User: The target is a bacterial SinR family protein: MRVYSVNYDLNRPGQNYAGLISELENSPNWWHFLKSSWLIATFETPEQLWDRISPHIDKSDTVLIIEVVNRSAGWMSQEAWDWINVNVRRAA
The starting minibinder is: MSKEEFLEFLDTLEDKLIVISNALQQKQNALEELGASPEAIEKVKKEKHAYLQLLAIVQRLKHPDLTDEQREEAMKEFEEAIEEIKEVESQ

Backbone model:
């Protein structure tokens, strides 16, 4: 299973976050680590994940899906670090 | 409540909903791993979904350029989402 950081900045007022959040929730595992950033664990390719979420995204928005490995540093809750250490593979 | 106070309330609520929804996803994963009943797993999924729907509405309400009409629509949805959470938790 691969883990992606999914990061978004939705610009239109009245934008339907519900559709985007529903598709992210529709993943085998995830951790919502920042307000507009999720770690998504899935068997999908980045293109397949994009296909699920892009119907909820318009031309004014910025969205990045990027595969991550656990070579990390930062300041987060212990629960967040536990999720990362269990689910995100270390860099080779 | 002032506009600034309401936005601060929404910021605090957003943070809590993120924590709650992460915890419910972890609970769902644990129940699935233990082979819990379909009913127990479905209950957690419904709770998780209800909290995530409220989160989506909170994020929309925080958008700085909402028109009065968009805000009123989102507030109605907010109230409905609160009632849904109460319903799910009473089951």
């Amino acid at each position: 299973m691969r883990v992606y950081s999914v990061n978004y900045d939705l610009n239109r007022p009245g934008q339907n976050y519900a559709g985007l959040i529903s598709e992210l929730e529709n993943s085998p595992n995830w951790w919502h680590f920042l307000k507009s950033s999720w770690l998504i664990a899935t068997f999908e390719t980045p293109e397949q994940l994009w296909d699920r979420i892009s119907p909820h995204i318009d031309k004014s928005d910025t969205v990045l899906i990027i595969e991550v490995v656990n070579r990390s540093a930062g300041w987060m809750s212990q629960e967040a670090w536990d999720w990362i250490n269990v689910n995100v593979r270390r860099a080779a | 409540m002032s506009k600034e106070e309401f936005l601060e309330f929404l910021d605090t609520l957003e943070d809590k909903l993120i924590v709650i929804s992460n915890a419910l996803q972890q609970k769902q994963n644990a129940l699935e791993e233990l082979g819990a009943s379909p009913e127990a797993i479905e209950k957690v999924k419904k709770e998780k979904h209800a909290y995530l729907q409220l989160l989506a509405i909170v994020q929309r309400l925080k958008h700085p350029d909402l028109t009065d009409e968009q805000r009123e629509e989102a507030m109605k949805e907010f109230e409905e989402a609160i009632e849904e959470i109460k319903e799910v938790e009473s089951q």
How does it sit?

Advisor: The binder's first helix lies along the target's Trp30, Trp31, His32 and Lys35. Its second crosses the target's Tyr17, Ile21 and Glu25, and the following loop covers the target's Asn11 to Pro13. All structures and binding effects here are computed, not measured.

User: How does binding shift, if at all, with phenylalanine in place of both Asn22 and Leu55, and glutamine in place of Leu66?

Advisor: It is predicted to shift sharply downward. Phe22 reaches the target's Trp83 but cannot make Asn22's hydrogen bond to the target's His32 backbone, a plausible cost. Phe55 adds bulk beside that histidine, while Gln66 still touches the target's Pro13.

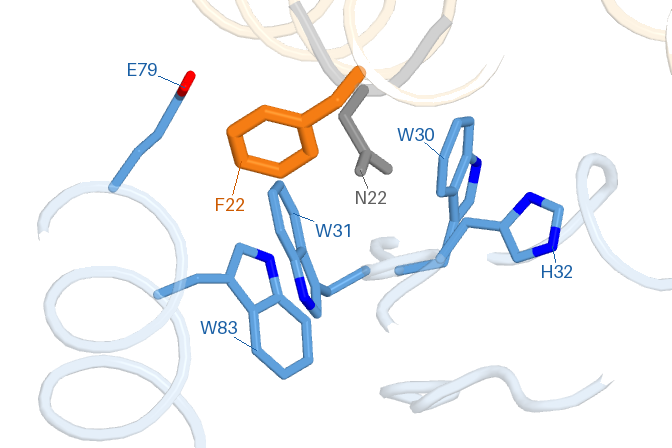
Phenylalanine in place of Asn22, near the target's Trp31, His32 and Trp83, with the old side chain gray, the new orange and the target blue. Only one of the repeated predictions is pictured each time, with dashes for its possible hydrogen bonds; a bond that most other predictions lack is treated as absent in the text.

User: What is histidine in place of both Ile18 and Asn29 likely to do?

Advisor: Likely diminish binding greatly. Ile18 rests against the target's His32 and Lys35; His18 bonds to the former's backbone but leaves the lysine, and may be too polar here. His29 keeps the hydrogen bond to the target's own Asn29.

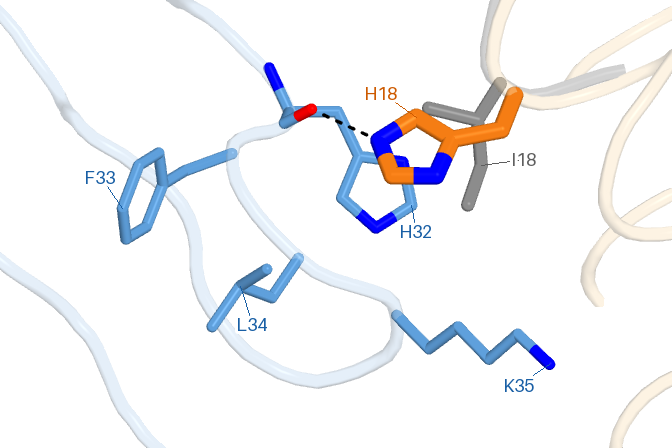
Histidine in place of Ile18, beside the target's His32, Leu34 and Lys35.

User: Is the variant with arginine in place of Lys48 and valine in place of Leu66 a poorer binder?

Advisor: No, it is a better one in the predictions, and becomes the working design. Arg48 keeps the salt bridge to the target's Glu25 and the contact with its Trp30, which a flat, charged guanidinium may suit. Val66, like leucine, meets the target's Pro13. Either mutation could be responsible.

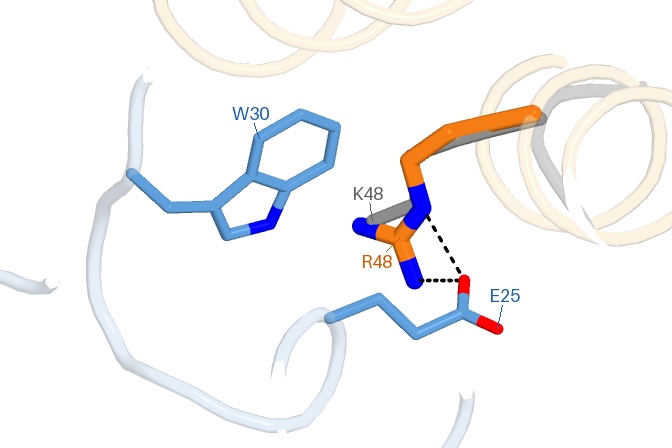
Arginine in place of Lys48, with the target's Glu25 and Trp30.

User: Does binding shift with asparagine in place of Arg60 and valine in place of His63?

Advisor: It shifts downward in the model. Asn60 trades the target's Gly14 for its Tyr17. Val63 stays against the target's loop but loses histidine's hydrogen bonds to the Leu10 and Asn11 backbone there, perhaps without compensation in this variant.

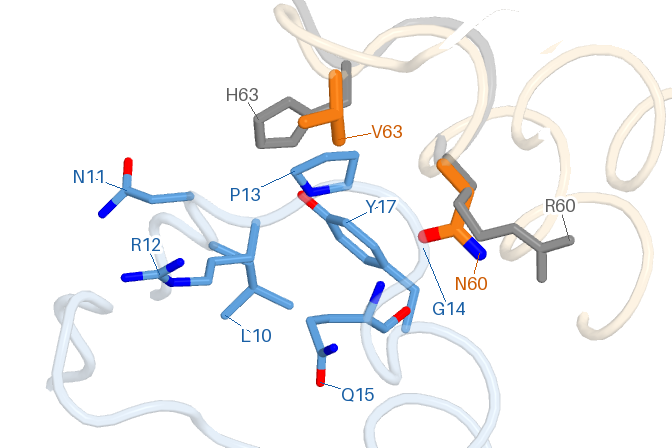
Valine in place of His63 and asparagine in place of Arg60, along the target's Leu10 to Tyr17.

User: What would methionine in place of Asp11 and tyrosine in place of His63 do?

Advisor: Likely diminish binding. Uncharged Met11 gives up the salt bridge to the target's Lys35. Tyr63 leaves the target's loop to hydrogen-bond with its Tyr17. Either loss could matter.

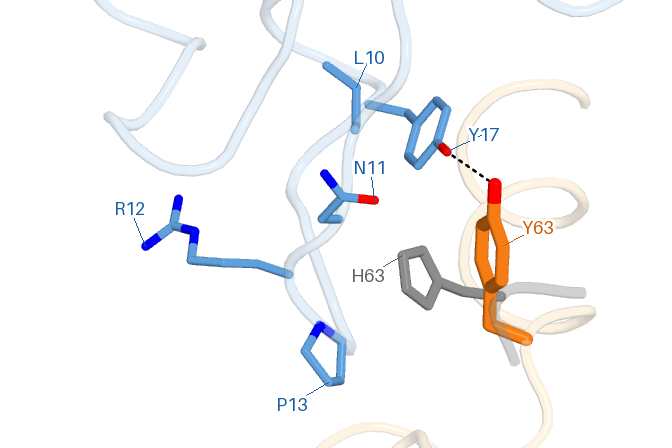
Tyrosine in place of His63, near the target's Asn11, Pro13 and Tyr17.

User: Do methionine in place of Ala56 and alanine in place of Gln59 make a poorer binder?

Advisor: Yes, a much poorer one by prediction. Ala59 loses glutamine's contact with the target's Tyr17 and its bond to the target's Lys35 backbone. Met56 adds contact with the target's Ile21 but may wedge the helix away, since the binder's His49 also loses its bond to the target's Glu25.

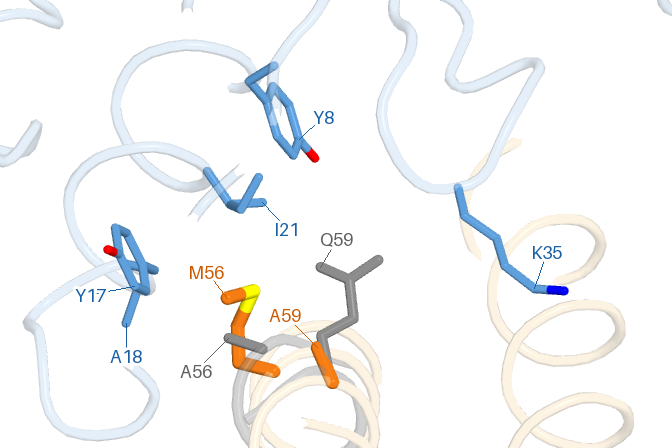
Methionine in place of Ala56 and alanine in place of Gln59, by the target's Tyr17, Ile21 and Lys35.

User: Is there any shift with glutamine in place of Glu14 and glutamate in place of Leu55?

Advisor: Essentially none is predicted, so the working design stands. Leu55 only grazes the target's His32, whereas Glu55 hydrogen-bonds to it. Gln14 loses a salt bridge to the target's Lys35, but the binder's Asp15 forms one. Gains and losses may cancel.

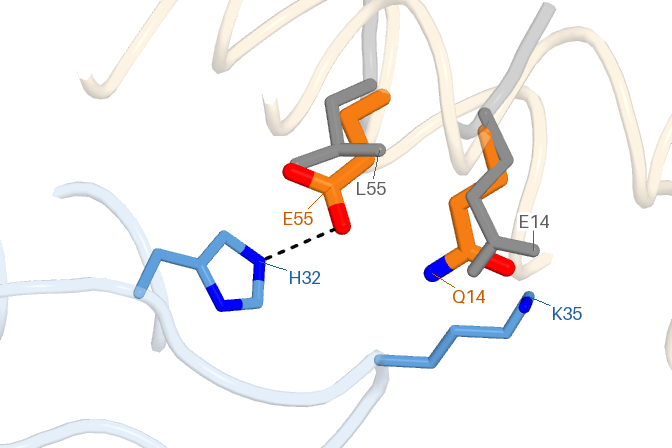
Glutamate in place of Leu55 and glutamine in place of Glu14, with the target's His32 and Lys35.

User: What's the likely effect of histidine in place of Ile18, leucine in place of Ala56 and methionine in place of Asp65?

Advisor: Much weaker predicted binding. The binder changes position, and its Asn22 loses the backbone bond to the target's His32. His18 also leaves that histidine, Leu56 swaps the target's Tyr17 and Ala18 for its Tyr8 and Ile21, and Met65 stays by its Pro13. Crowding at position 56 is again plausible, though unproven.

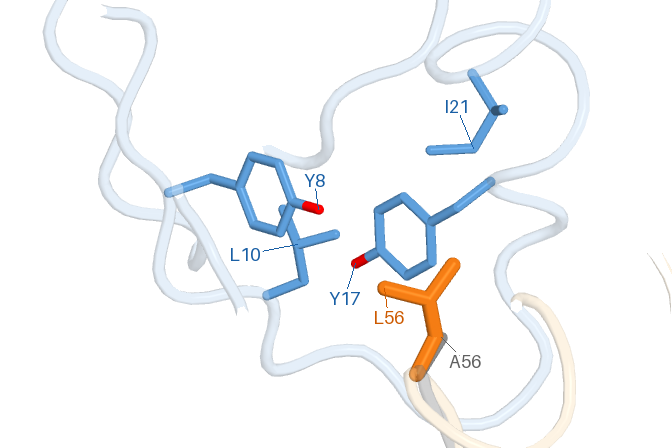
Leucine in place of Ala56, near the target's Tyr8, Tyr17 and Ile21, with the old binder laid onto the new pose.

User: Is the variant with asparagine in place of Arg60 and glycine in place of Asp65 a poorer binder?

Advisor: No, it is modelled as about equivalent. Asn60 again moves from the target's Gly14 to its Tyr17, and Gly65, lacking a side chain, only brushes its Pro13. Neither original side chain seems essential.

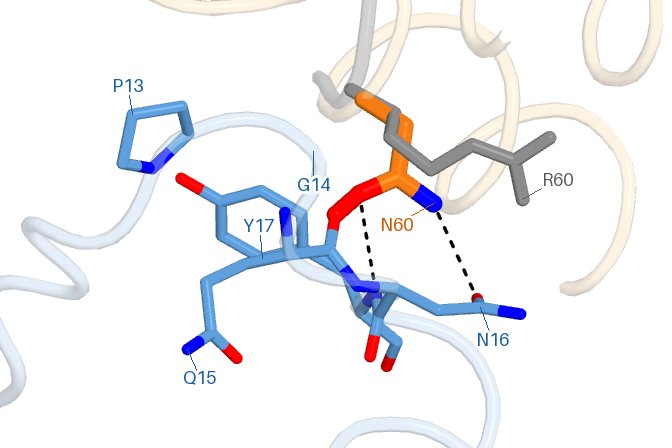
Asparagine in place of Arg60, beside the target's Gly14 and Tyr17.

User: How does binding shift with glutamate in place of Leu55, isoleucine in place of Gln59 and valine in place of His63?

Advisor: It is predicted to shift upward, and all three mutations join the working design. Glu55 hydrogen-bonds to the target's His32. Ile59 gives up glutamine's backbone bond but lies against the target's Tyr17 and Ile21, a good match for a hydrophobic side chain. Val63 loses histidine's bonds yet covers the target's Asn11 to Pro13. Since Glu55 and Val63 appear earlier without a gain, Ile59 or the combination may be responsible.

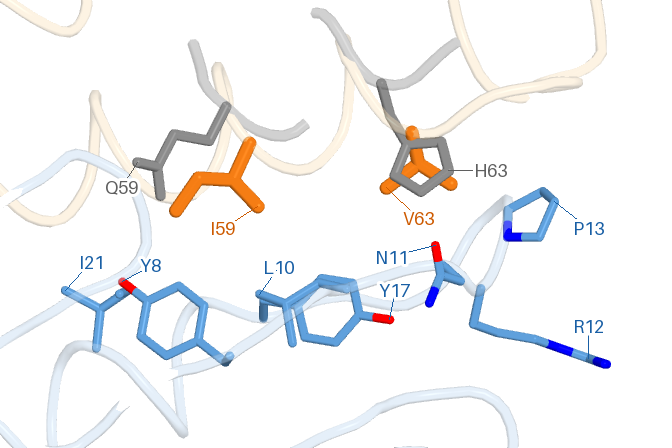
Valine in place of His63 and isoleucine in place of Gln59, against the target's Asn11 to Pro13, Tyr17 and Ile21.

User: What are glutamine in place of Glu14, glutamate in place of Lys27 and leucine in place of Val63 likely to do?

Advisor: Likely very little. Gln14 still touches the target's Lys35, and position 27 stays off the interface. The longer Leu63 reaches the target's Leu10 and Tyr17, but the binder's Ile59 loses that tyrosine, perhaps an even trade.

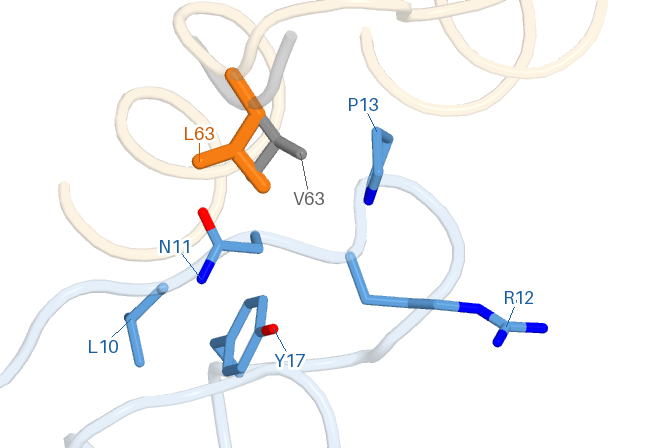
Leucine in place of Val63, with the target's Leu10 to Pro13 and Tyr17.

User: Do alanine in place of Glu14 and proline in place of Asn22 give a poorer binder?

Advisor: Yes, far poorer by prediction. The model cannot place this variant reliably, so its contacts are unknown. Proline probably disrupts the first helix, and cannot supply asparagine's bond to the target's His32 backbone. Alanine also shortens the side chain facing the target's Lys35.

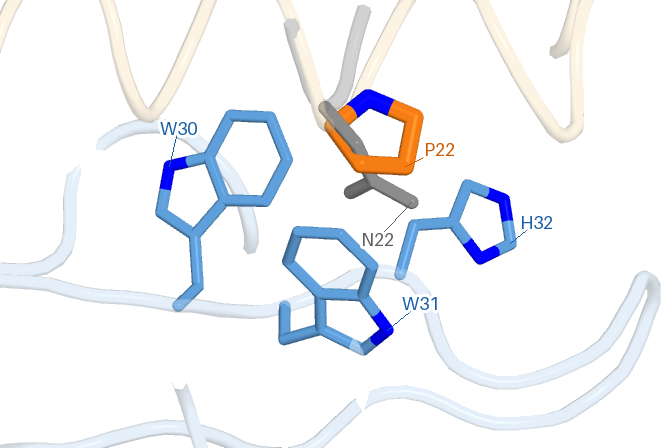
Proline in place of Asn22, near the target's Trp30 to His32, with the variant laid onto the earlier design's pose.

User: Does binding move with glycine in place of Glu14, alanine in place of Leu52 and leucine in place of Val63?

Advisor: It is expected to move downward. Leu52 nestles among the target's Ile21, Glu25, Trp30 and Trp38; Ala52 reaches only the isoleucine, probably leaving a hollow. Gly14 nearly loses the target's Lys35 and may loosen the helix. Leu63 keeps valine's contacts.

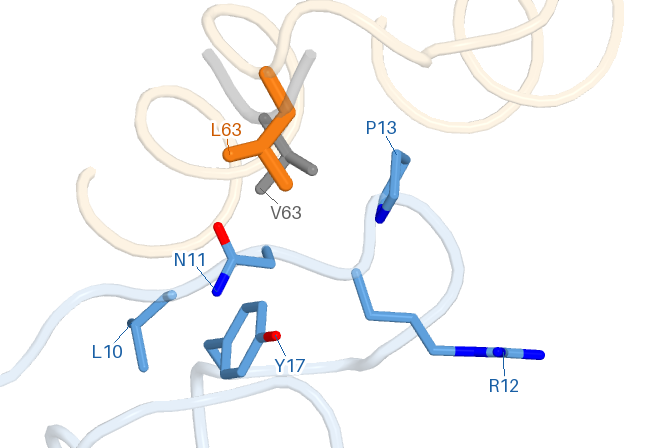
Leucine in place of Val63, along the target's Asn11, Arg12 and Pro13.

User: What would glutamine in place of Glu14 and valine in place of Asn29 do?

Advisor: Likely nothing much to binding. Gln14 adds a hydrogen bond to the target's Lys35 backbone, while nonpolar Val29 drops the one to the target's Asn29, which appears dispensable here.

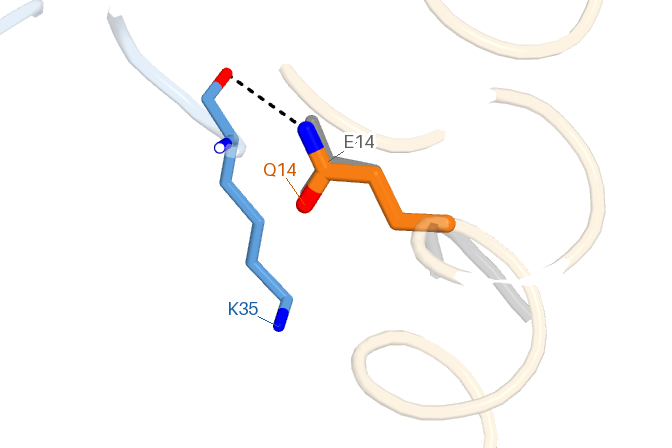
Glutamine in place of Glu14, beside the target's Lys35.

User: Is the variant with aspartate in place of Glu14, tyrosine in place of Ser21 and glutamine in place of His49 a poorer binder?

Advisor: Yes, much poorer in the model. Asp14 still meets the target's Lys35. Ser21 hardly reaches the target's Trp30, while Tyr21 bonds to both it and Glu25. However, Gln49 loses histidine's bond to that glutamate, and the binder's Leu52 loses the tryptophan. The large ring may displace better contacts.

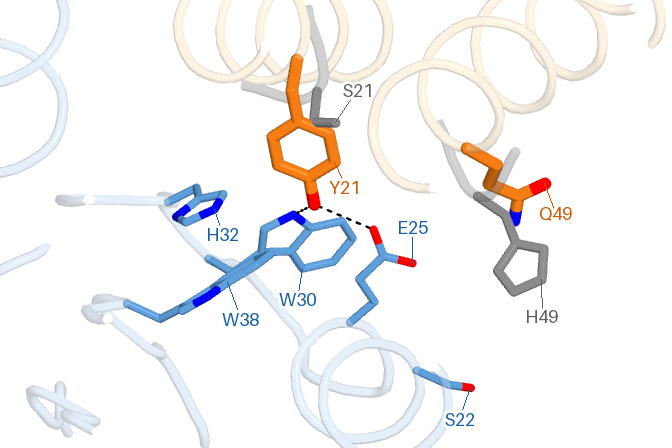
Tyrosine in place of Ser21 and glutamine in place of His49, by the target's Glu25, Trp30 and Trp38.

User: How does binding shift with glutamine in place of Glu14 and serine in place of Gln53?

Advisor: The prediction shows no real shift. Gln14 again bonds to the target's Lys35 backbone, while the shorter Ser53 loses a hydrogen bond to the target's Ser22. These may offset each other, or both be minor.

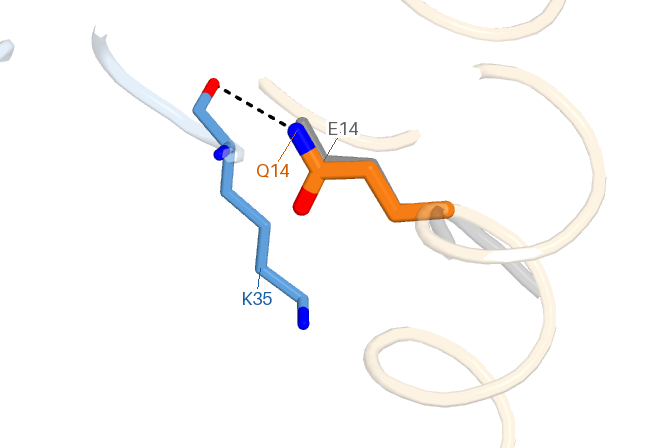
Glutamine in place of Glu14, next to the target's Lys35.

User: Which design is best overall?

Advisor: The working design with Arg48, Glu55, Ile59, Val63 and Val66. It is predicted to bind far better than the start, with a confidently modelled interface.
Its sequence is: MSKEEFLEFLDTLEDKLIVISNALQQKQNALEELGASPEAIEKVKKERHAYLQLEAIVIRLKVPDVTDEQREEAMKEFEEAIEEIKEVESQ

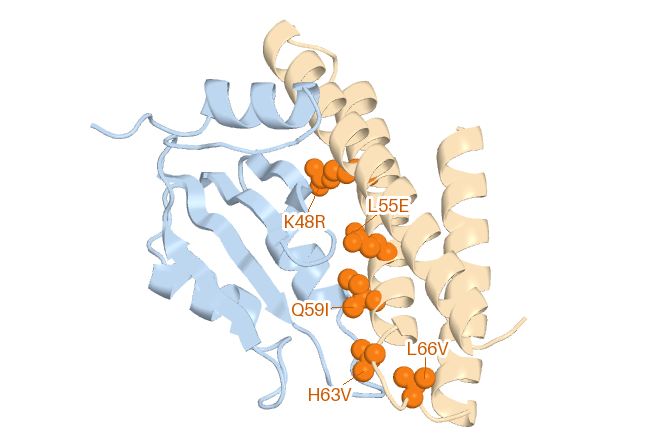
The final complex, with the target pale blue, the binder pale orange and side chains that differ from the start as orange spheres.

User: What does this target want from a binder?

Advisor: The predictions favor a hydrophobic center edged with polar partners, though mutations tested together leave each one's role an inference. The binder's Leu52 fills the space by the target's Ile21, Trp30 and Trp38, Ile59 covers its Tyr17 and Ile21, and a small Ala56 sits between them. Valines at binder positions 63 and 66 suit the target's Pro13 loop.

Around that center, the binder's Arg48 and His49 hold the target's Glu25, while Ile18, Asn22 and Glu55 surround the target's His32. An acidic side chain near the target's Lys35 also appears useful. Binder positions 14, 29, 53, 60 and 65 tolerate some change.

The predictions disfavor bulk at binder positions 21 and 56, histidine at 18, tyrosine at 63, phenylalanine or proline at 22, and alanine at 52 or 59. New contacts seem to help little when they displace established ones.